The binder covers a patch where a helical stretch of the target meets neighbouring strands and loops, presenting hydrophobic, aromatic and charged side chains. The target is an SRPBCC domain-containing protein from Bacteroidota, possibly a single domain of it, and the binder is a 90-residue helical minibinder. Every structure and every verdict on binding here is computed rather than measured.

Target sequence: MENQDFSTSFLVAKSAGEAYKAIVDPRAWWSEEIEGTTDEINAEWSYHYKDLHRCKMKVVELIPDKRVAWLVTENYFNFVQDQNEWIGTRVILDISEEGDQTRVRFTHEGLIPKYECYEICSNAWSGYVNNSLRQLIETGTGMPNRGQEITSHEQIGTESNQ

Starting binder: QDEKIPINRIAFYALVRIIKKALRRAGGKNPKLYRRLQRFKRRLKKKGQSISRSDIKELLKLAKEAEEYMTDEEREKAEYLAKLLKKALQ

Predicted starting complex, target first:
């Protein structure tokens, strides 16, 4: 086993600018329940889902069309003992050109296989990045966690609309 | 039913971990269920952790069948996670 940061990447036939615009909008690919500004340097924003996961991010790098980085400043997982595994780590998305395509590389710097959360977190990130974010860039529609439970309950009552 | 849907992926994989722990504890008592979990995980990996409605239904079936091998604490957590995932199907 190697002690390497979690990383994954994909290619899209879209511009670096289109990828960048999607990346800075995690409400569109990670969770609709994100509060705060996500696309301004030094902005702090938060994510939560029930009593399973809460975290806060600070935008520490924004290089248009090239890089977005978030510093994890707070984190809580209901399912691990060590609550410090994410704190001080960085979520980094790098954008580069490969021929006529754009590569998006996701790296969670400091998320390594030794951590209790690694298997759950790496599988979850793989899904959000390679499916939800990729689809958002390719089609304009991602697959983030849906919003409030009341909204989901009301949507269930209108199931025929789908 | 293989439409991909938005779900909380942490909840999904937390339940997978509970099932894995329970079946490892069972050892050879239910090798068919253990192999079914391993095939399920391989399918998810092969498709880049894309999750469809049928994947959620299969995970819920695995959780139910593994329930007898869970500790009381694991069973309580699995029931909570299953509720969250069932709401995504509705």
């Amino acid at each position: 086993m190697e002690n390497q940061d979690f990383s994954t990447s994909f290619l899209v036939a879209k511009s670096a600018g289109e990828a960048y615009k999607a990346i800075v909008d995690p409400r569109a690919w990670w969770s609709e329940e994100i509060e705060g500004t996500t696309d301004e340097i030094n902005a702090e924003w938060s994510y939560h889902y029930k009593d399973l996961h809460r975290c806060k991010m600070k935008v520490v790098e924004l290089i248009p069309d090239k890089r977005v980085a978030w510093l994890v400043t707070e984190n809580y997982f209901n399912f691990v003992q060590d609550q410090n595994e994410w704190i001080g780590t960085r979520v980094i998305l790098d954008i580069s050109e490969e021929g006529d395509q754009t590569r998006v590389r996701f790296t969670h710097e400091g998320l390594i296989p030794k951590y209790e959360c690694y298997e759950i977190c790496s599988n979850a990130w793989s899904g959000y990045v390679n499916n939800s974010l990729r689809q958002l860039i390719e089609t304009g529609t991602g697959m983030p966690n849906r919003g409030q439970e009341i909204t989901s309950h009301e949507q269930i009552g209108t199931e025929s609309n789908q | 039913q293989d439409e991909k849907i938005p779900i909380n992926r942490i909840a999904f994989y937390a339940l997978v971990r509970i099932i894995k722990k329970a079946l490892r504890r069972a050892g050879g008592k239910n090798p068919k269920l253990y192999r079914r979990l391993q095939r399920f995980k391989r399918r998810l990996k092969k498709k880049g952790q894309s999750i469809s409605r049928s994947d959620i239904k299969e995970l819920l079936k695995l959780a139910k069948e593994a329930e007898e091998y869970m500790t009381d604490e694991e069973r309580e957590k699995a029931e909570y996670l299953a509720k969250l995932l069932k709401k995504a199907l509705q």

Mutations are always in the binder, and each trial builds on, and is compared with, the best design so far.

What does Asn8→Arg + Arg9→His + Lys87→His + Gln90→Val do to the starting design? It is predicted to weaken binding greatly. Binder Asn8, just before the first helix, hydrogen-bonds to target Tyr47 and rests against target Tyr49 and Asn145, whereas arginine only grazes that Tyr49. His9 still lies against target Ala124, Gly127 and Tyr128 but loses the backbone hydrogen bond to the last. With the other two mutations making no lasting contact, these losses are the likely cause.

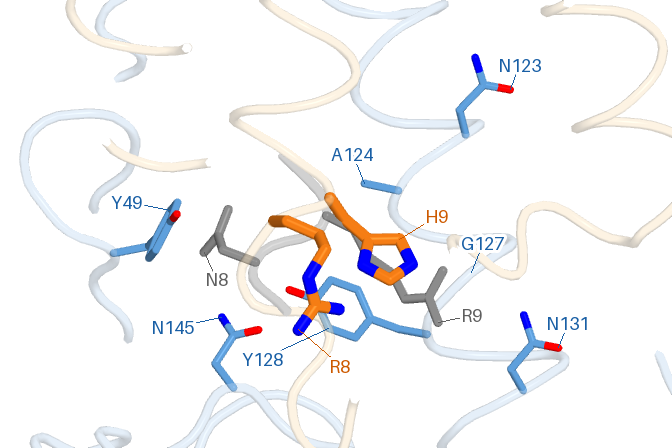
Arg9→His and Asn8→Arg near target Tyr49, Ala124 and Tyr128, with old side chains gray, new ones orange and target residues blue. The close-ups each come from a single predicted structure, whose polar contacts are dashed; a bond that most other predictions lack is treated as absent in the text.

How does Ser50→Glu + Gln90→Phe fare? Predicted affinity holds about level. In a binder loop, Glu50 leans on target Asn131, which serine only brushed, while the binder's last residue stays free. Neither mutation is kept.

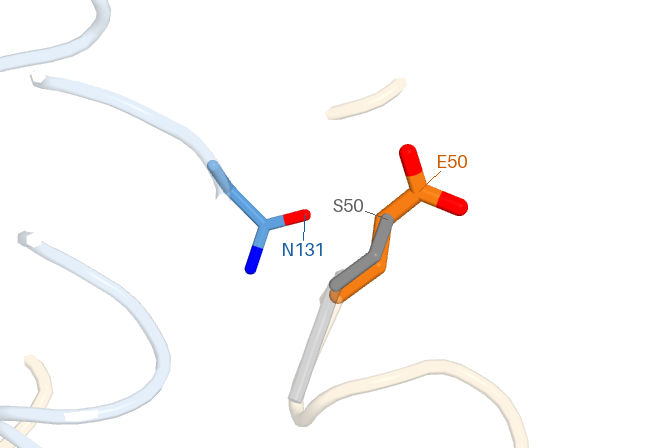
Ser50→Glu beside target Asn131.

What about Tyr13→His + Gln49→Ala? The prediction hardly moves, and the starting design stays. On the binder's first helix, His13 covers target Ile120, Asn123 and Ala124 as tyrosine did, suggesting that a smaller ring can serve. Ala49 gives up glutamine's contacts with target Asn123 and Ser126, perhaps offset by gains such as a hydrogen bond from binder Arg9 to target Asn131.

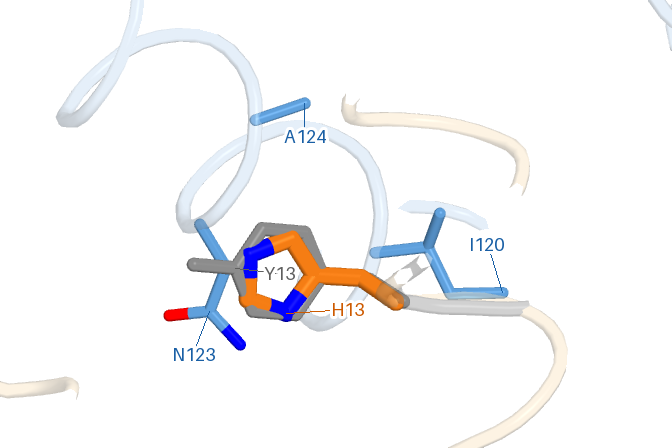
Tyr13→His with target Ile120, Asn123 and Ala124.

Does Lys20→His + Gln90→Arg make a difference? Predicted binding is essentially unchanged, so neither is kept. Binder Lys20 loses its salt bridge to target Glu119, and Arg90 finds no steady partner. The bridge seems dispensable, possibly because binder Lys41 also pairs with that glutamate.

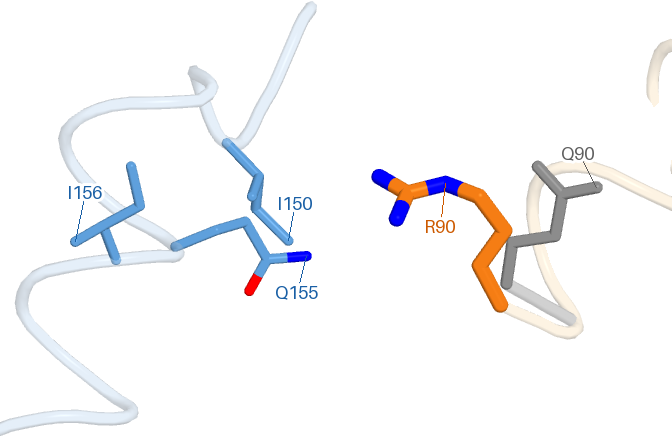
Gln90→Arg with target Ile150, Gln155 and Ile156.

What follows from Ile7→Thr + Gln49→Leu + Leu81→Lys + Leu84→Ala? Predicted affinity falls sharply. The variant cannot be placed reliably on the target, so its contacts are unknown. Previously, Leu81 and Leu84 on the binder's fourth helix covered target Leu52, Tyr49 and Lys50. A charge and a much shorter side chain plausibly spoil that packing, though the two loop mutations may contribute.

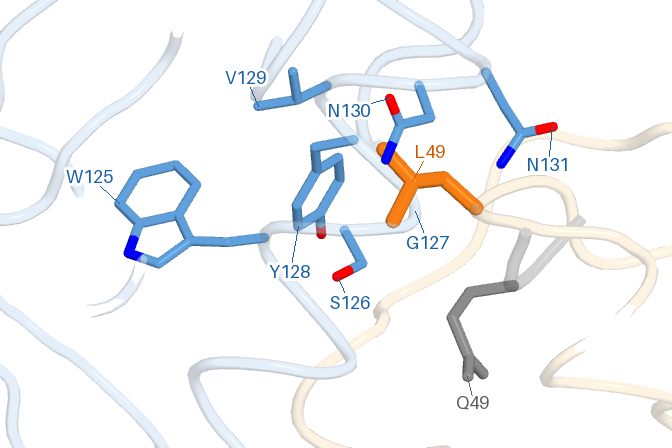
Gln49→Leu near target Ser126, Asn130 and Asn131, with the variant laid onto the earlier design's pose.

Where does Lys87→Phe + Gln90→Glu land? It comes out about even in the prediction and is set aside. Binder Lys87 only skimmed target Glu149, and neither new residue holds a contact, so this end of the binder appears to contribute little.

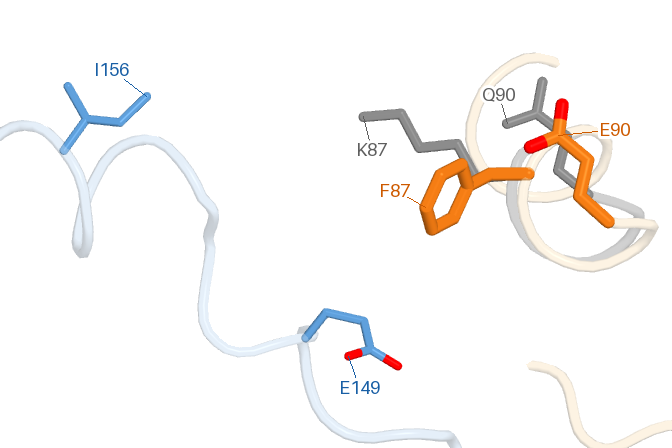
Lys87→Phe and Gln90→Glu with target Glu149 and Ile156.

What is the effect of Ile7→Gly + Leu81→Ile? The pair comes out far behind in the prediction. Gly7 still grazes target Tyr128 and Asn145, and Ile81 still meets target Leu52, so local contacts explain little. Elsewhere, hydrogen bonds from binder Arg17 to target Glu116 and from binder Gly48 to target Asn131 disappear. A floppier loop or a differently branched helix residue might shift how the binder sits.

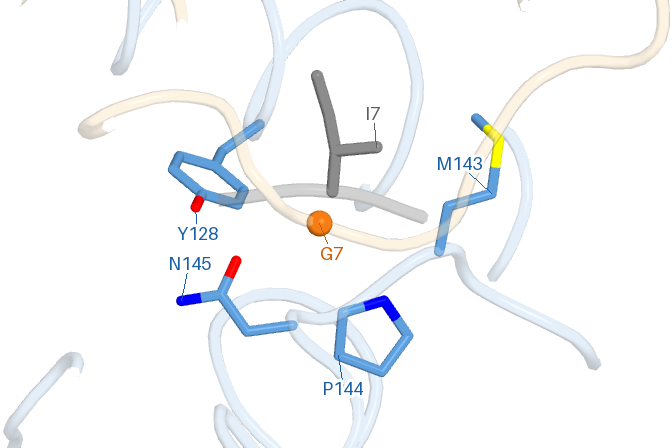
Ile7→Gly near target Tyr128, Met143, Pro144 and Asn145.

How does Pro6→Asp + Ile7→Thr + Lys47→Arg + Leu81→Tyr compare? Binding is predicted to be much weaker. Asp6 keeps proline's contacts with target Met143 and Arg146, and Tyr81 keeps target Leu52 while adding a hydrogen bond to target Asn78. Arg47 loses a marginal contact, and binder Ile10 trades target Ala124 for Leu52. These small shifts do not account for so large a drop.

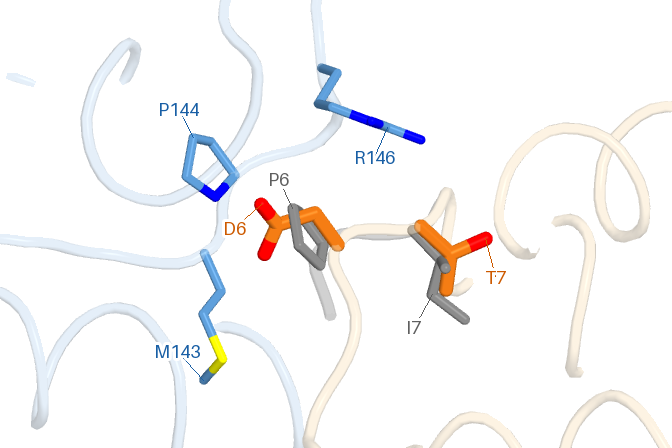
Pro6→Asp and Ile7→Thr beside target Met143, Pro144 and Arg146.

What happens with Ile7→Val + Lys87→Glu? Predicted affinity rises, making this the best design so far, and both mutations are carried forward. Val7 grazes target Tyr128 and Asn145 just as isoleucine did, and Glu87 has no steady partner. The contacts do not explain the gain, and neither mutation can be credited alone.

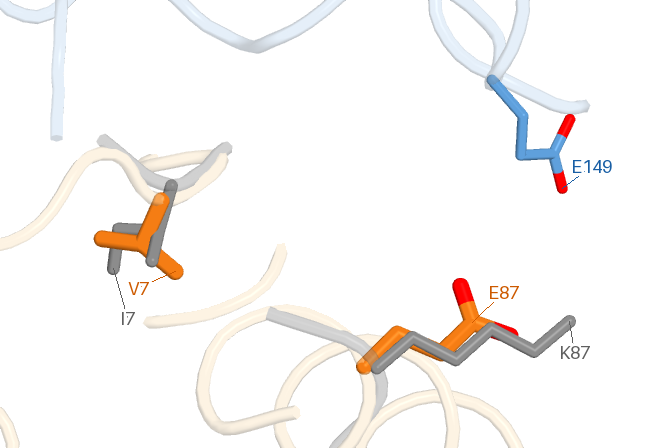
Ile7→Val and Lys87→Glu, shown with target Glu149.

How does that design respond to Val7→Ala + Arg17→Gln? The change is predicted to weaken binding. From the first helix, binder Arg17 forms a salt bridge with target Glu116 and hydrogen-bonds to the backbone of target Phe79 and Glu116. Shorter, uncharged glutamine retains only the packing against target Ile120. Ala7 touches what valine did, so losing arginine is the likelier cause.

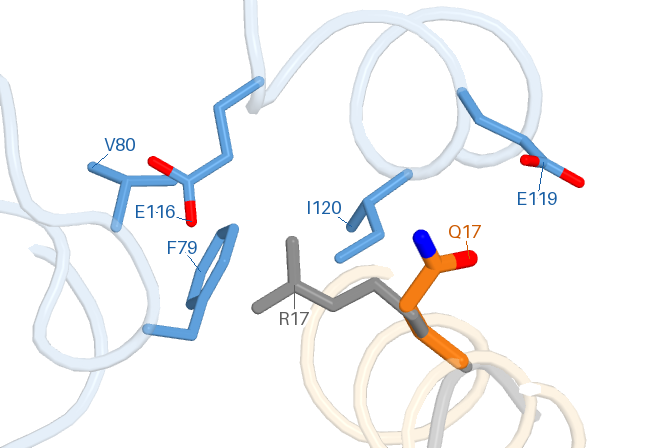
Arg17→Gln among target Phe79, Glu116 and Ile120.

What comes of Lys4→His + Arg9→Leu + Lys32→Arg + Gly48→Asn? The set is predicted to strengthen binding, and all four mutations join the best design so far. Leu9 preserves arginine's contacts with target Ala124, Gly127 and Tyr128, backbone hydrogen bond included, and may suit that uncharged surface better. His4 adds target Asn131 to its contact with Met143, and Asn48 adds target Asn130. Binder Gln49 gains a hydrogen bond to target Asn123, while Arg32 stays clear of the interface. No single contribution is isolated.

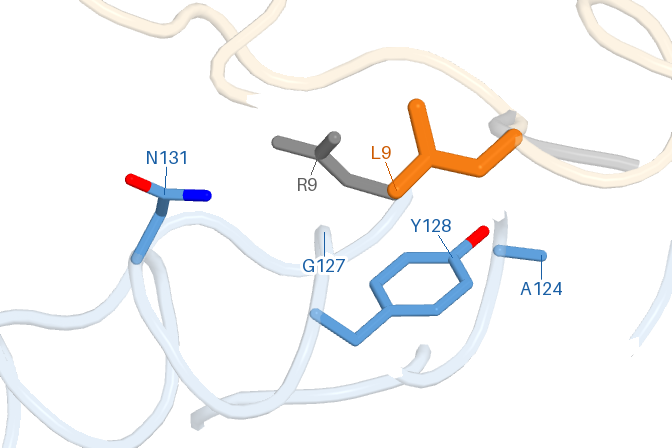
Arg9→Leu against target Ala124, Gly127 and Tyr128.

What does Val7→Thr + Arg17→His + Asn48→Thr + Glu87→Ser bring? It comes out behind in the prediction. His17 hydrogen-bonds to target Glu119 but gives up arginine's links to target Phe79 and Glu116. Thr48 loses target Asn130 and the backbone hydrogen bond to Asn131, and binder Gln49 lets go of target Asn123. Positions 7 and 87 barely engage the target, so the lost polar contacts probably matter more.

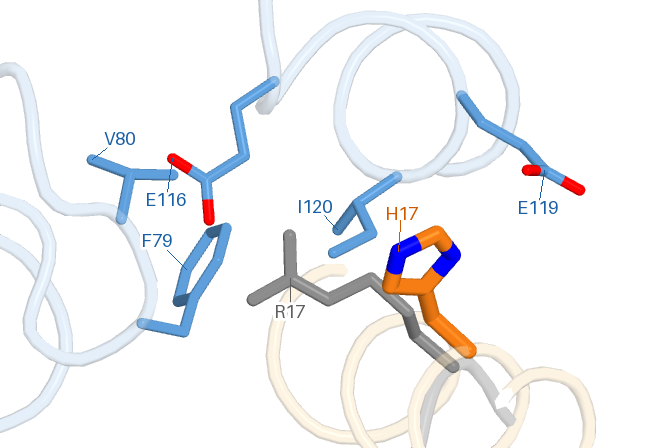
Arg17→His near target Phe79, Glu116, Glu119 and Ile120.

And Leu9→Phe + Arg17→Gly + Asn48→Asp + Leu84→Ile? Predicted affinity falls. Phe9 and Ile84 keep their predecessors' contacts, but Gly17 makes none, and glycine also tends to destabilize a helix. Asp48 loses target Asn130, and binder Leu81 slips off target Leu52. A new salt bridge between binder Glu87 and target Lys50 apparently cannot compensate.

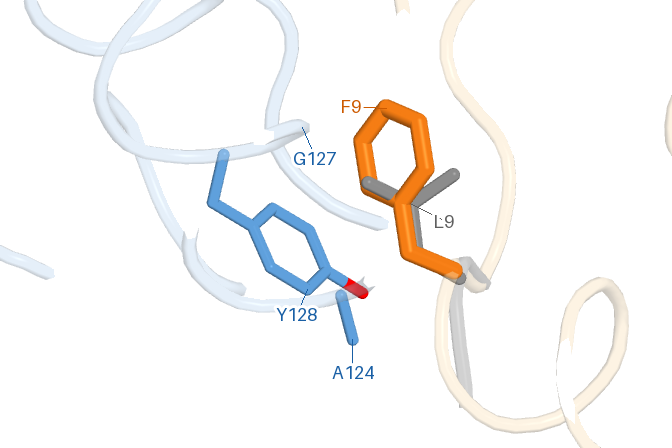
Leu9→Phe with target Ala124, Gly127 and Tyr128.

Is anything altered by Ile10→Phe + Tyr13→Phe + Ala14→Gln + Asn48→Gly? The prediction is roughly a tie, and the best design so far stands. Binder Ile10 sits among target Leu52, Phe79, Ile120, Cys121 and Ala124. Phenylalanine keeps the last two and reaches target Trp30, His53, Phe77, Trp86 and Tyr128, suggesting room for a ring. Phe13 packs like tyrosine, Gln14 hydrogen-bonds to target Asn78, and Gly48 loses target Asn130. Gains and losses may cancel.

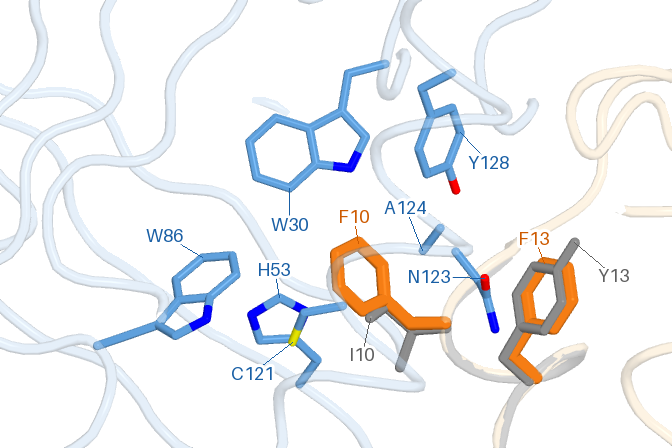
Ile10→Phe and Tyr13→Phe with target Trp30, His53, Trp86, Asn123 and Ala124.

How about Lys20→Asp + Asn48→Asp + Gln49→Val + Leu81→Lys? The variant trails by a wide margin in the prediction. Asp20 loses the bridge to target Glu119 and, unlike the tolerated histidine, might repel it. Lys81 hardly reaches target Leu52, Val49 loses target Asn123 and Ser126, and binder His4 detaches. Asp48 gains a salt bridge to target Arg134, which does not rescue the combination.

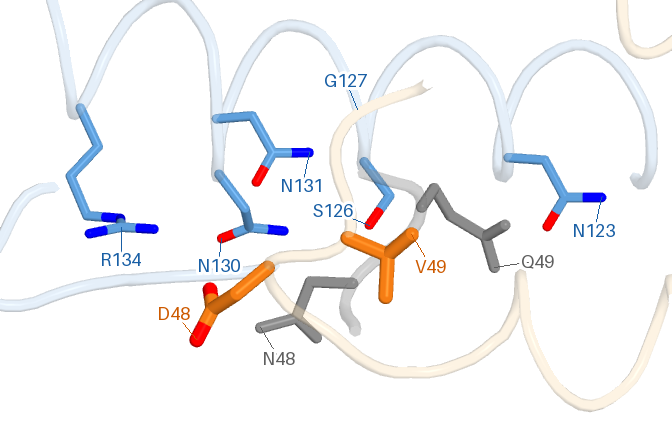
Asn48→Asp and Gln49→Val near target Asn123, Asn131 and Arg134.

What results from Pro6→Met + Asn8→Glu + Ile10→Lys + Arg17→His? The prediction puts it behind. Met6 keeps proline's partners, and Glu8 hydrogen-bonds to target Tyr47 and Asn145. Lys10 hydrogen-bonds to target Tyr47 and His53, but putting a charge in this largely hydrophobic pocket is probably costly. His17 again lacks arginine's links to target Phe79 and Glu116.

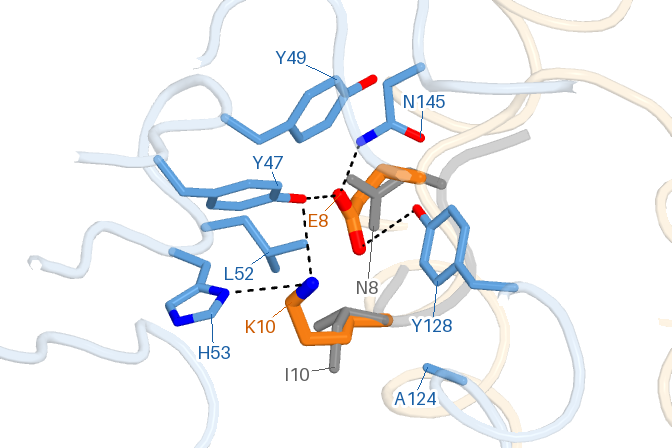
Ile10→Lys and Asn8→Glu among target Tyr47, Leu52, His53 and Asn145.

The best design overall carries Lys4→His + Ile7→Val + Arg9→Leu + Lys32→Arg + Gly48→Asn + Lys87→Glu. It comes out far ahead of the start in the prediction, with a confidently modelled interface.

Final binder: QDEHIPVNLIAFYALVRIIKKALRRAGGKNPRLYRRLQRFKRRLKKKNQSISRSDIKELLKLAKEAEEYMTDEEREKAEYLAKLLKEALQ

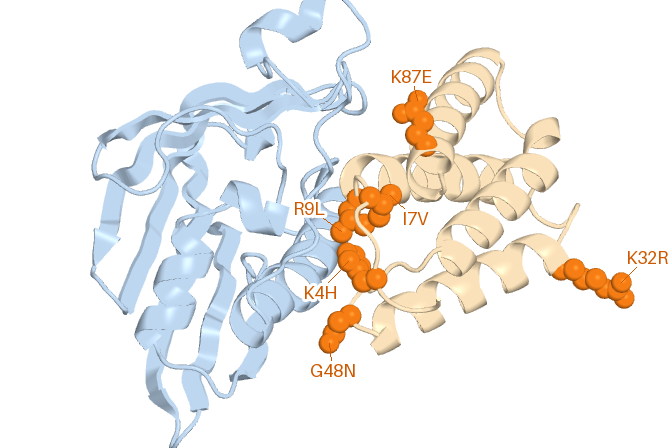
The final complex, with the target pale blue, the binder pale orange and side chains that differ from the start as orange spheres.

The predictions favor a binder whose first helix lays nonpolar surface against target Ile120, Ala124, Gly127 and Tyr128: leucine at binder position 9, isoleucine or perhaps phenylalanine at 10, and a ring at 13. They favor arginine at 17, reaching target Glu116 and the Phe79 backbone, and leucines at 81 and 84 over target Leu52, Tyr49 and Lys50. Every variant replacing binder Arg17 or Leu81 falls behind, although always in company with other mutations.

In the binder's loops, the predictions favor Pro6 against target Met143, a small branched hydrophobic residue at 7, Asn8 bonded to target Tyr47, and neutral polar residues at 48 and 49 along target Asn123, Asn130 and Asn131. They argue against a charge at binder position 10 or 81, arginine at 8 and an acid at 20, facing target Glu119, and they suggest little to gain at position 90.